# Mutating a minibinder against a PadR-like transcriptional regulator

The target was a PadR-like family transcriptional regulator from Euryarchaeota.

Target sequence: MKHLEKFRGSLKLLILYLLDKEDLHGYALMQKLSELFINYKPSSGVIYPTLQGLKRSGYIEYVKFEADEKSRNENKNNENENENKKNNHSKKLYRITDKGREYLKENDKKLKRIFEHINNINEFYDLGGKSLKEAMTIVIKEIPNLSEKQKKELKTVMTESSKKIKMILLGD

Starting binder: MEEYSDELIDLLAELRFYQFIIDIIADSDDDDDEKEDLAELHLELAFMEADDYMHENDPSPDEQEVIFDVLDSLVDRYEKAVQ

A model of the two together, with the target as the first chain:
Amino acid sequence: MKHLEKFRGSLKLLILYLLDKEDLHGYALMQKLSELFINYKPSSGVIYPTLQGLKRSGYIEYVKFEADEKSRNENKNNENENENKKNNHSKKLYRITDKGREYLKENDKKLKRIFEHINNINEFYDLGGKSLKEAMTIVIKEIPNLSEKQKKELKTVMTESSKKIKMILLGD
Amino acid sequence: MEEYSDELIDLLAELRFYQFIIDIIADSDDDDDEKEDLAELHLELAFMEADDYMHENDPSPDEQEVIFDVLDSLVDRYEKAVQ
Repeated sequence: MKHLEKFRGSLKLLILYLLDKEDLHGYALMQKLSELFINYKPSSGVIYPTLQGLKRSGYIEYVKFEADEKSRNENKNNENENENKKNNHSKKLYRITDKGREYLKENDKKLKRIFEHINNINEFYDLGGKSLKEAMTIVIKEIPNLSEKQKKELKTVMTESSKKIKMILLGD
Repeated sequence: MEEYSDELIDLLAELRFYQFIIDIIADSDDDDDEKEDLAELHLELAFMEADDYMHENDPSPDEQEVIFDVLDSLVDRYEKAVQ
């Protein structure tokens, strides 16, 4: 399996941005990241390795709350069942470091571009782009099953829609 | 198609959508730094979705090869876009 972790530079910047606002645990980071993206909700399988990479780089650290709470959580036998029951209680809280804040400053232009583009994609989805993307996916899946009549009708709709979109964009 | 699950077909369609966006970015009038940042974002989203699929579905070696071939194509297009 290839190392997919190395294509996480934008995600790392977004995590650091969120932690610069407040200390957060991984669950809260997942929720806030999903609020940035209409079409993508990062999983724990993506988020926690990314957090460990940020910690190894010295950009974030664990917030020391109390050693006794950490010790009790590590003594539990069934972590998967207890994860749902103790979502906020046993989770580590993360904090951005001075090194992490400096990294954010060094990437200020990139972060601004990322936010502007995420917003543009979200607005495109609100204009009907999400429904259009989903419809195109269905057409691709169903191509082997389309009748000649359906193919003709789809060609007409797609051609006319493309023409109308281009006319709107050119005409102001 | 008949060999691939609905979930894999959905992933491959999503990866093609990211490829389409990267191609649009490459052909835009934006400056080179903006093209690089935006193309990188979509490449990262593609890899994150593929990684999520790998964790959730535990695909066979043959299915993994299909996914990685598409991801390699995306990397090539990203590299072309940012030259």

All structures and effects described here came from computational prediction, and no binding was measured.

## Step 1: Glu44→Lys

Glu44, in the binder's second helix, lay against target residues Phe7 to Ser10, hydrogen-bonding to the Ser10 side chain and the backbone of Gly9, Ser10 and Leu11. Lysine was predicted to be severely damaging, so the starting design remained the incumbent, the best so far. The variant could not be placed reliably, probably because lysine cannot accept hydrogen bonds from backbone amides.

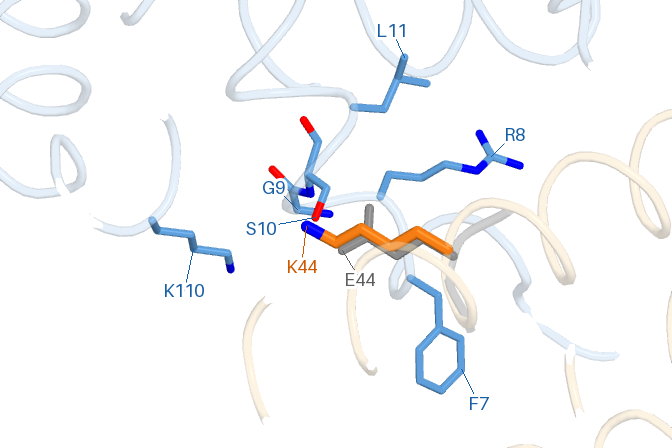
Glu44→Lys overlaid on the earlier pose near target Phe7 to Leu11, with the old side chain gray, the new one orange and target residues blue. Here and below, any dashes link polar atoms that lie close in one sampled model; the description keeps to bonds found in a majority of the models.

## Step 2: Leu43→Tyr + Leu45→Phe

Leu43 touched the target's Phe7, and Leu45 its Phe37 and Tyr40. The double mutant was expected to be a weaker binder and was dropped. Its position was uncertain; either ring may have been too bulky.

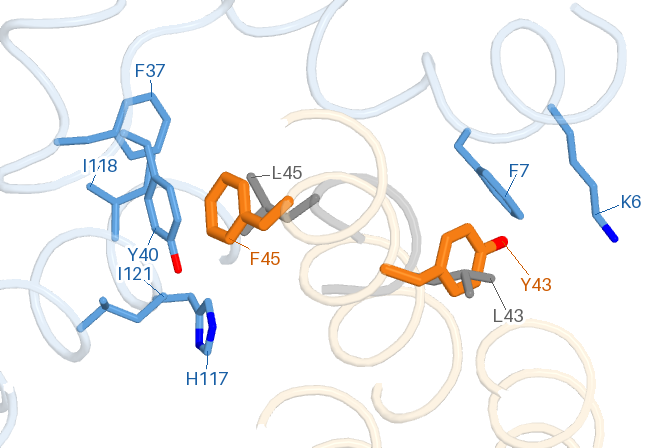
Leu43→Tyr + Leu45→Phe near target Phe7, Phe37 and Tyr40.

## Step 3: Asp51→Trp

Asp51 contacted target Leu4 and Val46 and formed a salt bridge with Arg8. Tryptophan was predicted to be tolerated, leaving the incumbent in place. Only the Leu4 contact survived, suggesting that the salt bridge was dispensable.

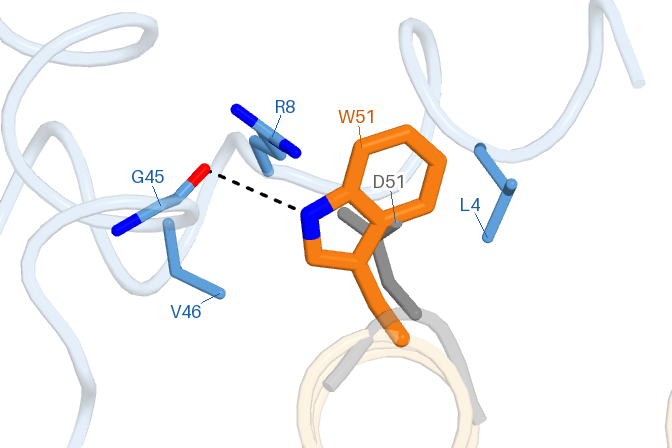
Asp51→Trp near target Leu4, Arg8 and Val46.

## Step 4: Glu44→Gln + Asp51→Glu

Glu44 bonded to the target backbone around Ser10, while Asp51 paired with Arg8. Changing both was predicted to be damaging, and neither was kept. No dependable pose emerged. Since position 51 had accepted tryptophan, the lost charge at 44 was the likelier cause.

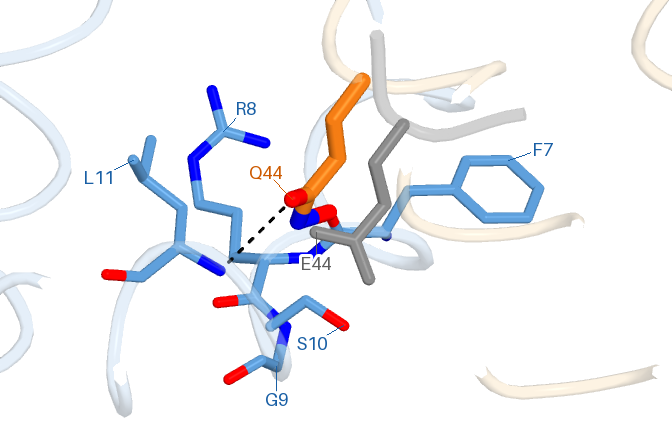
Glu44→Gln beside target Phe7 to Leu11.

## Step 5: Glu44→Pro + Glu49→Lys

These mutations replaced the backbone-binding Glu44 and Glu49, which rested on target Tyr40. A weaker binder was expected, and the incumbent stood. The placement was again unreliable. Proline lacks a carboxylate and distorts helices, although the lysine may also have contributed.

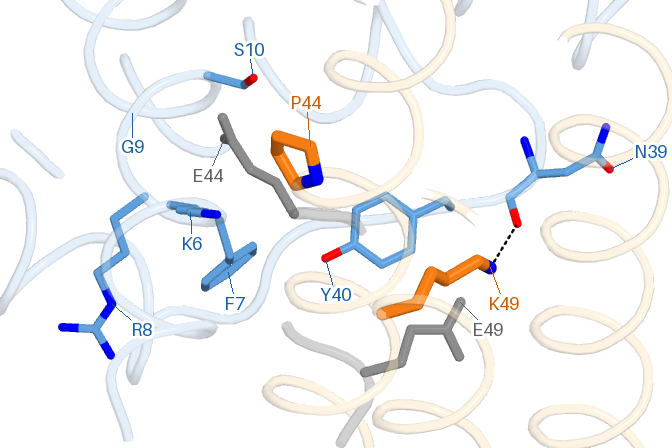
Glu44→Pro + Glu49→Lys near target Phe7 to Ser10 and Tyr40.

## Step 6: Glu40→Arg + Phe68→Lys

Glu40 formed a salt bridge with target Lys110, and Phe68, in the third helix, touched target Met1. The pair was predicted to be damaging and was discarded. No trustworthy complex resulted; repulsion from Lys110 or the loss of a nonpolar contact could have been responsible.

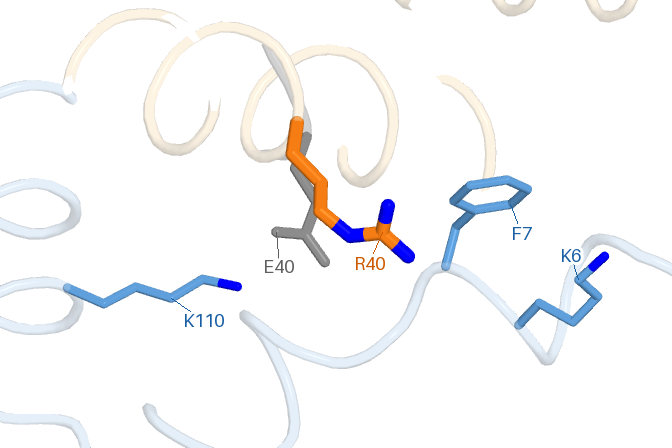
Glu40→Arg near target Lys6, Phe7 and Lys110.

## Step 7: Asp37→Asn + Glu40→Tyr

Asp37 lay against the target's Lys110 and Arg113, forming a salt bridge with the latter, while Glu40 paired with Lys110. This variant was expected to be a much weaker binder and was rejected. Its pose was unresolved, plausibly because the basic patch had lost two acidic partners.

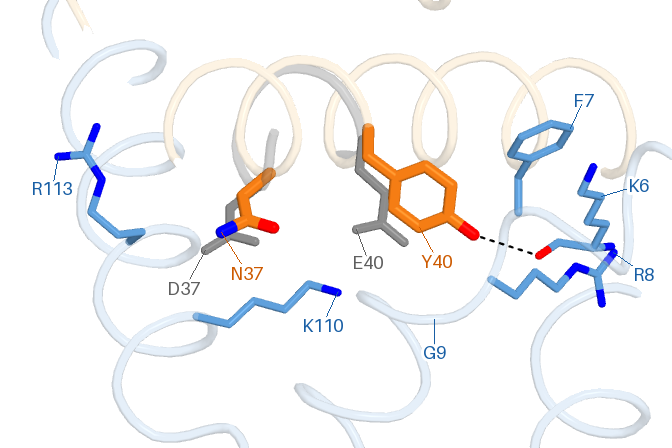
Asp37→Asn + Glu40→Tyr near target Lys110 and Arg113.

## Step 8: Glu14→Asp + Glu34→Ala

Glu14, in the first helix, paired with target Lys133, and Glu34 touched target Arg113. Together the mutations were predicted to be advantageous, giving a new incumbent. Both contacts persisted. Binder Ile21 reached target Ile121 and binder Asp52 bonded to the target's Ser43 backbone, while binder Asp10 lost its salt bridge to Lys141. The binder may have settled differently, but neither mutation could be credited alone.

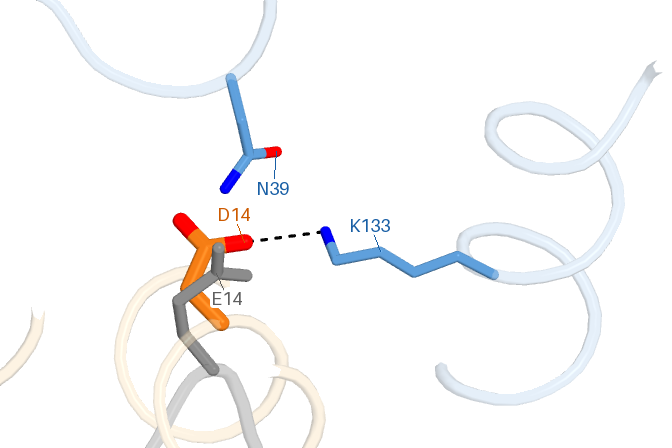
Glu14→Asp beside target Asn39 and Lys133.

## Step 9: Asp33→Glu + Leu43→Trp

Asp33 grazed target Arg113, and Leu43 touched target Phe7. The substitutions were predicted to be tolerated but were not adopted. Glu33 met Arg113 more fully and Trp43 stayed on Phe7, so position 43 apparently had room for a large ring.

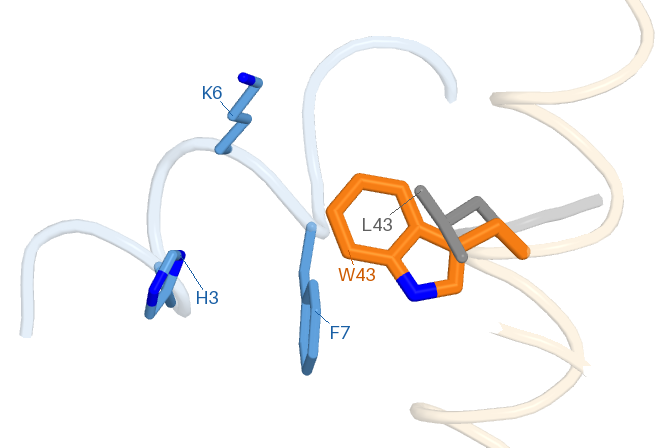
Leu43→Trp near target His3, Lys6 and Phe7.

## Step 10: Ala13→Val + Leu41→Phe

Ala13 rested on target Thr137, and Leu41 on target Ile114. The result was expected to be a stronger binder and became the incumbent. Val13 only brushed Lys133, Thr137 and Ile140, whereas Phe41 reached the target's Ser10, Phe37, Ile114 and Ile118. Better filling of this largely hydrophobic pocket was a plausible explanation, though untested in isolation. The binder's Asp10 regained its salt bridge, and its Ile21 lost contact with Ile121.

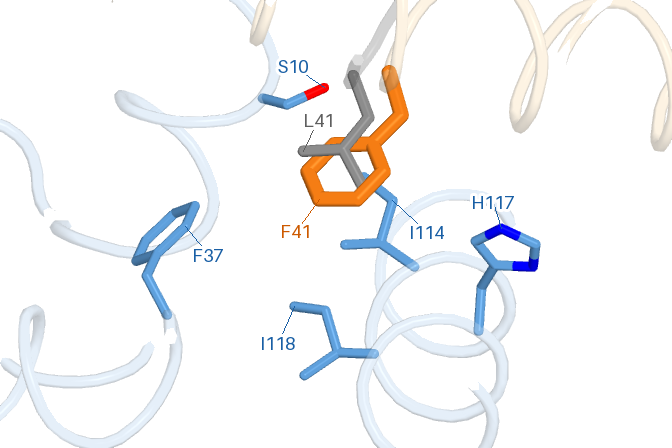
Leu41→Phe among target Ser10, Phe37, Ile114, His117 and Ile118.

## Step 11: Met54→Ile + His55→Arg

Met54 touched target Met1, while His55 had no steady partner. The pair was predicted to be advantageous and was carried forward. Ile54 kept the Met1 contact, and Arg55 reached target Gly45. The added contact may have helped, but Arg55 also approached the like-charged Arg8, so the gain was not fully explained.

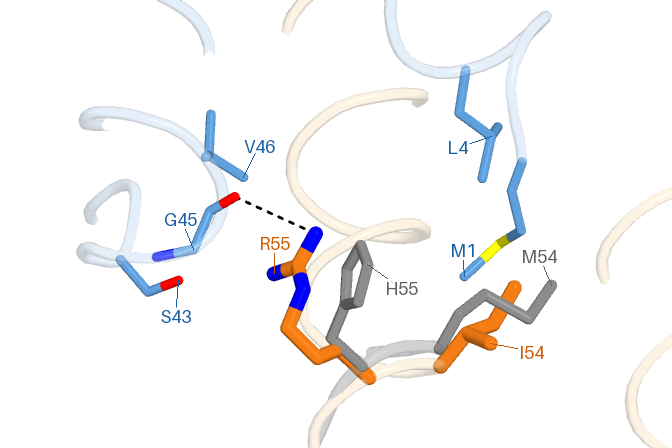
Met54→Ile + His55→Arg near target Met1, Leu4 and Gly45.

## Step 12: Asp6→Ser + Glu44→Asp

Asp6 touched target Lys141, and Glu44 bonded to target Gly9 and Ser10. Predicted binding was essentially unchanged, and the incumbent stayed. Ser6 hydrogen-bonded to Lys141. Asp44 lost Gly9 but held both the side chain and backbone of Ser10, suggesting that the carboxylate mattered more than its reach.

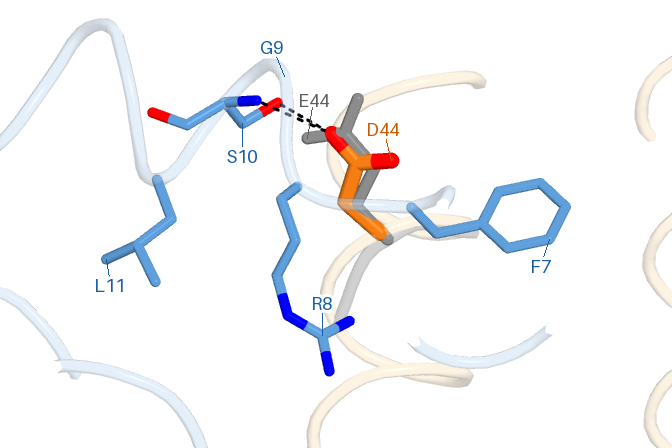
Glu44→Asp beside target Phe7 to Leu11.

## Step 13: Phe41→Val + Leu43→Gly

Phe41 occupied the pocket around target Ile114, while Leu43 now only skimmed Phe7. Shrinking both was predicted to be highly damaging, and the variant was dropped. Val41 retained only Ile114, and binder Met48 and Asp51 lost hold of target Arg8, despite new contacts elsewhere. An underfilled pocket probably hurt, and glycine may have destabilized the helix.

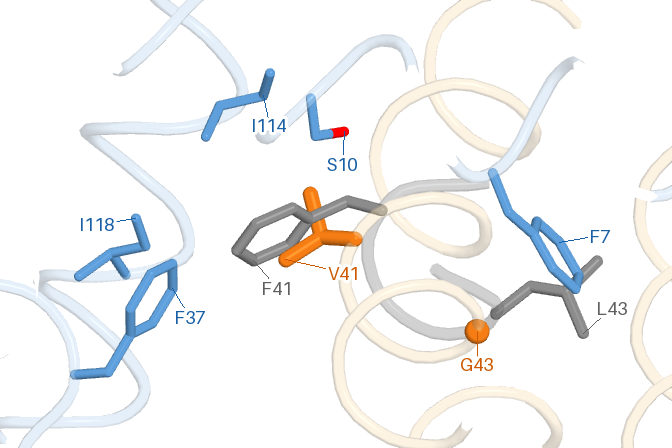
Phe41→Val + Leu43→Gly near target Phe7, Phe37, Ile114 and Ile118.

## Step 14: His42→Asn

His42 lay against target His117 and hydrogen-bonded to it. With asparagine, the design was expected to be a stronger binder, and it became the incumbent. Asn42 kept the hydrogen bond, while the binder's Phe41 gained contact with His117, perhaps because its smaller neighbor made room.

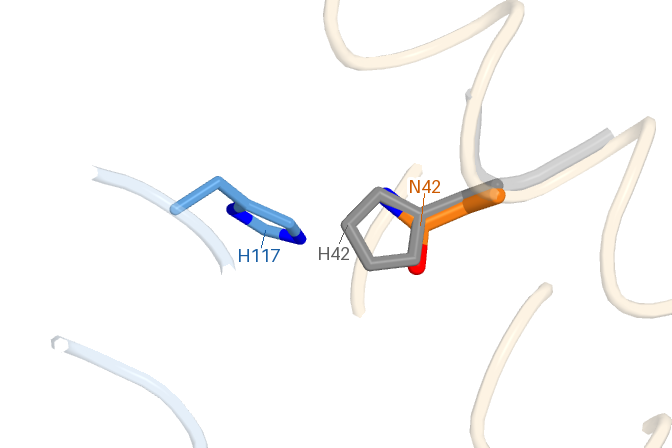
His42→Asn beside target His117.

## Step 15: Asp51→Glu + Glu65→Gln

Asp51 touched target Leu4 and paired with Arg8; Glu65, in the third helix, had no lasting target contact. The changes were predicted to be tolerated and were not retained. Glu51 kept the salt bridge but left Leu4, and Gln65 remained unengaged, consistent with both sites being permissive.

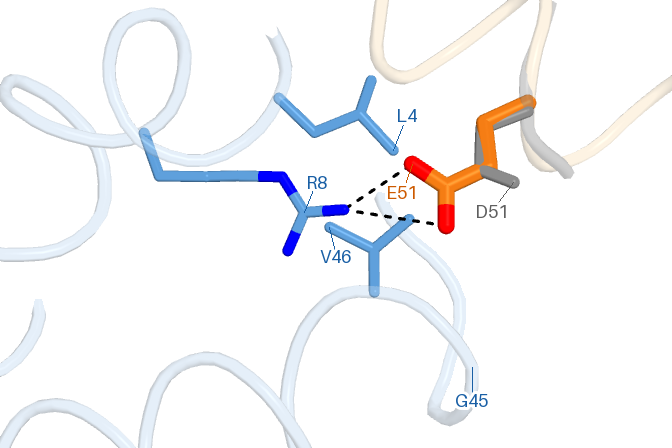
Asp51→Glu near target Leu4 and Arg8.

## Step 16: Glu44→Asp + Glu49→Gln

Glu44 lay along target Phe7 to Ser10, and Glu49 against Tyr40. This variant was expected to bind about as well as the incumbent, which stood. Asp44 again held Ser10, and Gln49 stayed on Tyr40, a contact that apparently needed no charge.

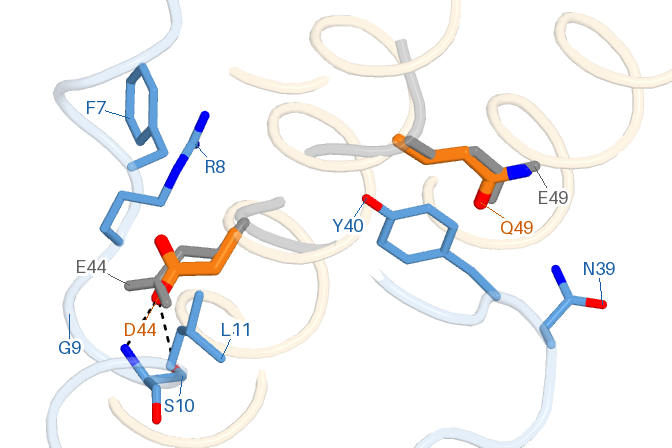
Glu44→Asp + Glu49→Gln near target Ser10 and Tyr40.

## Step 17: Ala26→Gly + Asp51→Glu

Ala26, in the first helix, made no consistent target contact, while Asp51 met target Leu4 and Arg8. The pair was predicted to be neutral and was set aside. Glu51 preserved the salt bridge, and Gly26 gained no partner. Binder Phe47 and Met48 lost contact with Phe7 and Arg8, respectively, at no evident cost.

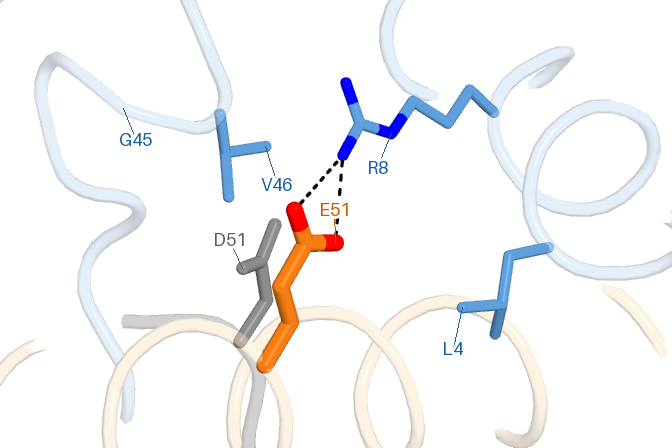
Asp51→Glu beside target Leu4, Arg8 and Val46.

## The final design

The best design came from step 14 and carried Ala13→Val + Glu14→Asp + Glu34→Ala + Leu41→Phe + His42→Asn + Met54→Ile + His55→Arg. It was expected to be a far stronger binder than the starting design, with a confidently modelled interface.

Final binder: MEEYSDELIDLLVDLRFYQFIIDIIADSDDDDDAKEDLAEFNLELAFMEADDYIRENDPSPDEQEVIFDVLDSLVDRYEKAVQ

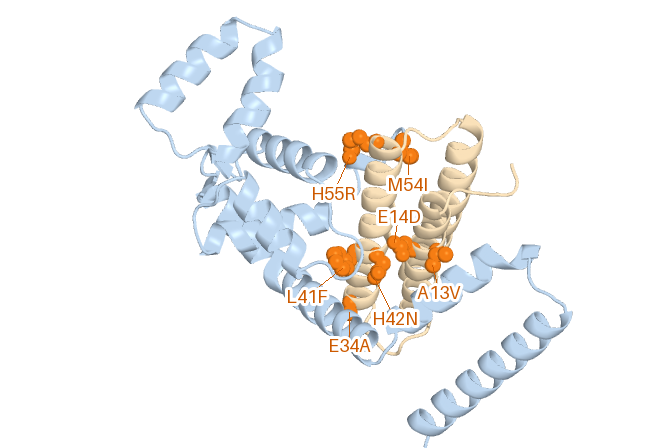
The final complex, with the target pale blue, the binder pale orange and the mutated side chains as orange spheres.

## What the target wants from a binder

The predictions favored an interface carried by the binder's second helix. They called for a carboxylate, Glu or Asp, at position 44 to bond with target Ser10; phenylalanine at 41 to fill the pocket of target Phe37, Ile114 and Ile118; and a compact hydrogen-bonding residue at 42 facing His117. Acids at 37 and 40 appeared to suit Arg113 and Lys110, though these were tested only in double mutants.

The first helix added acids facing target Lys133 and Lys141. Binder Phe17, Phe47 and Met48 supplied nonpolar contacts but were never varied. Position 51 was permissive, and 43 accepted a large ring.

The predictions argued against removing the carboxylate at 44, stripping acids from opposite the basic patch, or shrinking 41 and 43 together. They also suggested caution with proline or glycine in the second helix and with extra bulk at 45.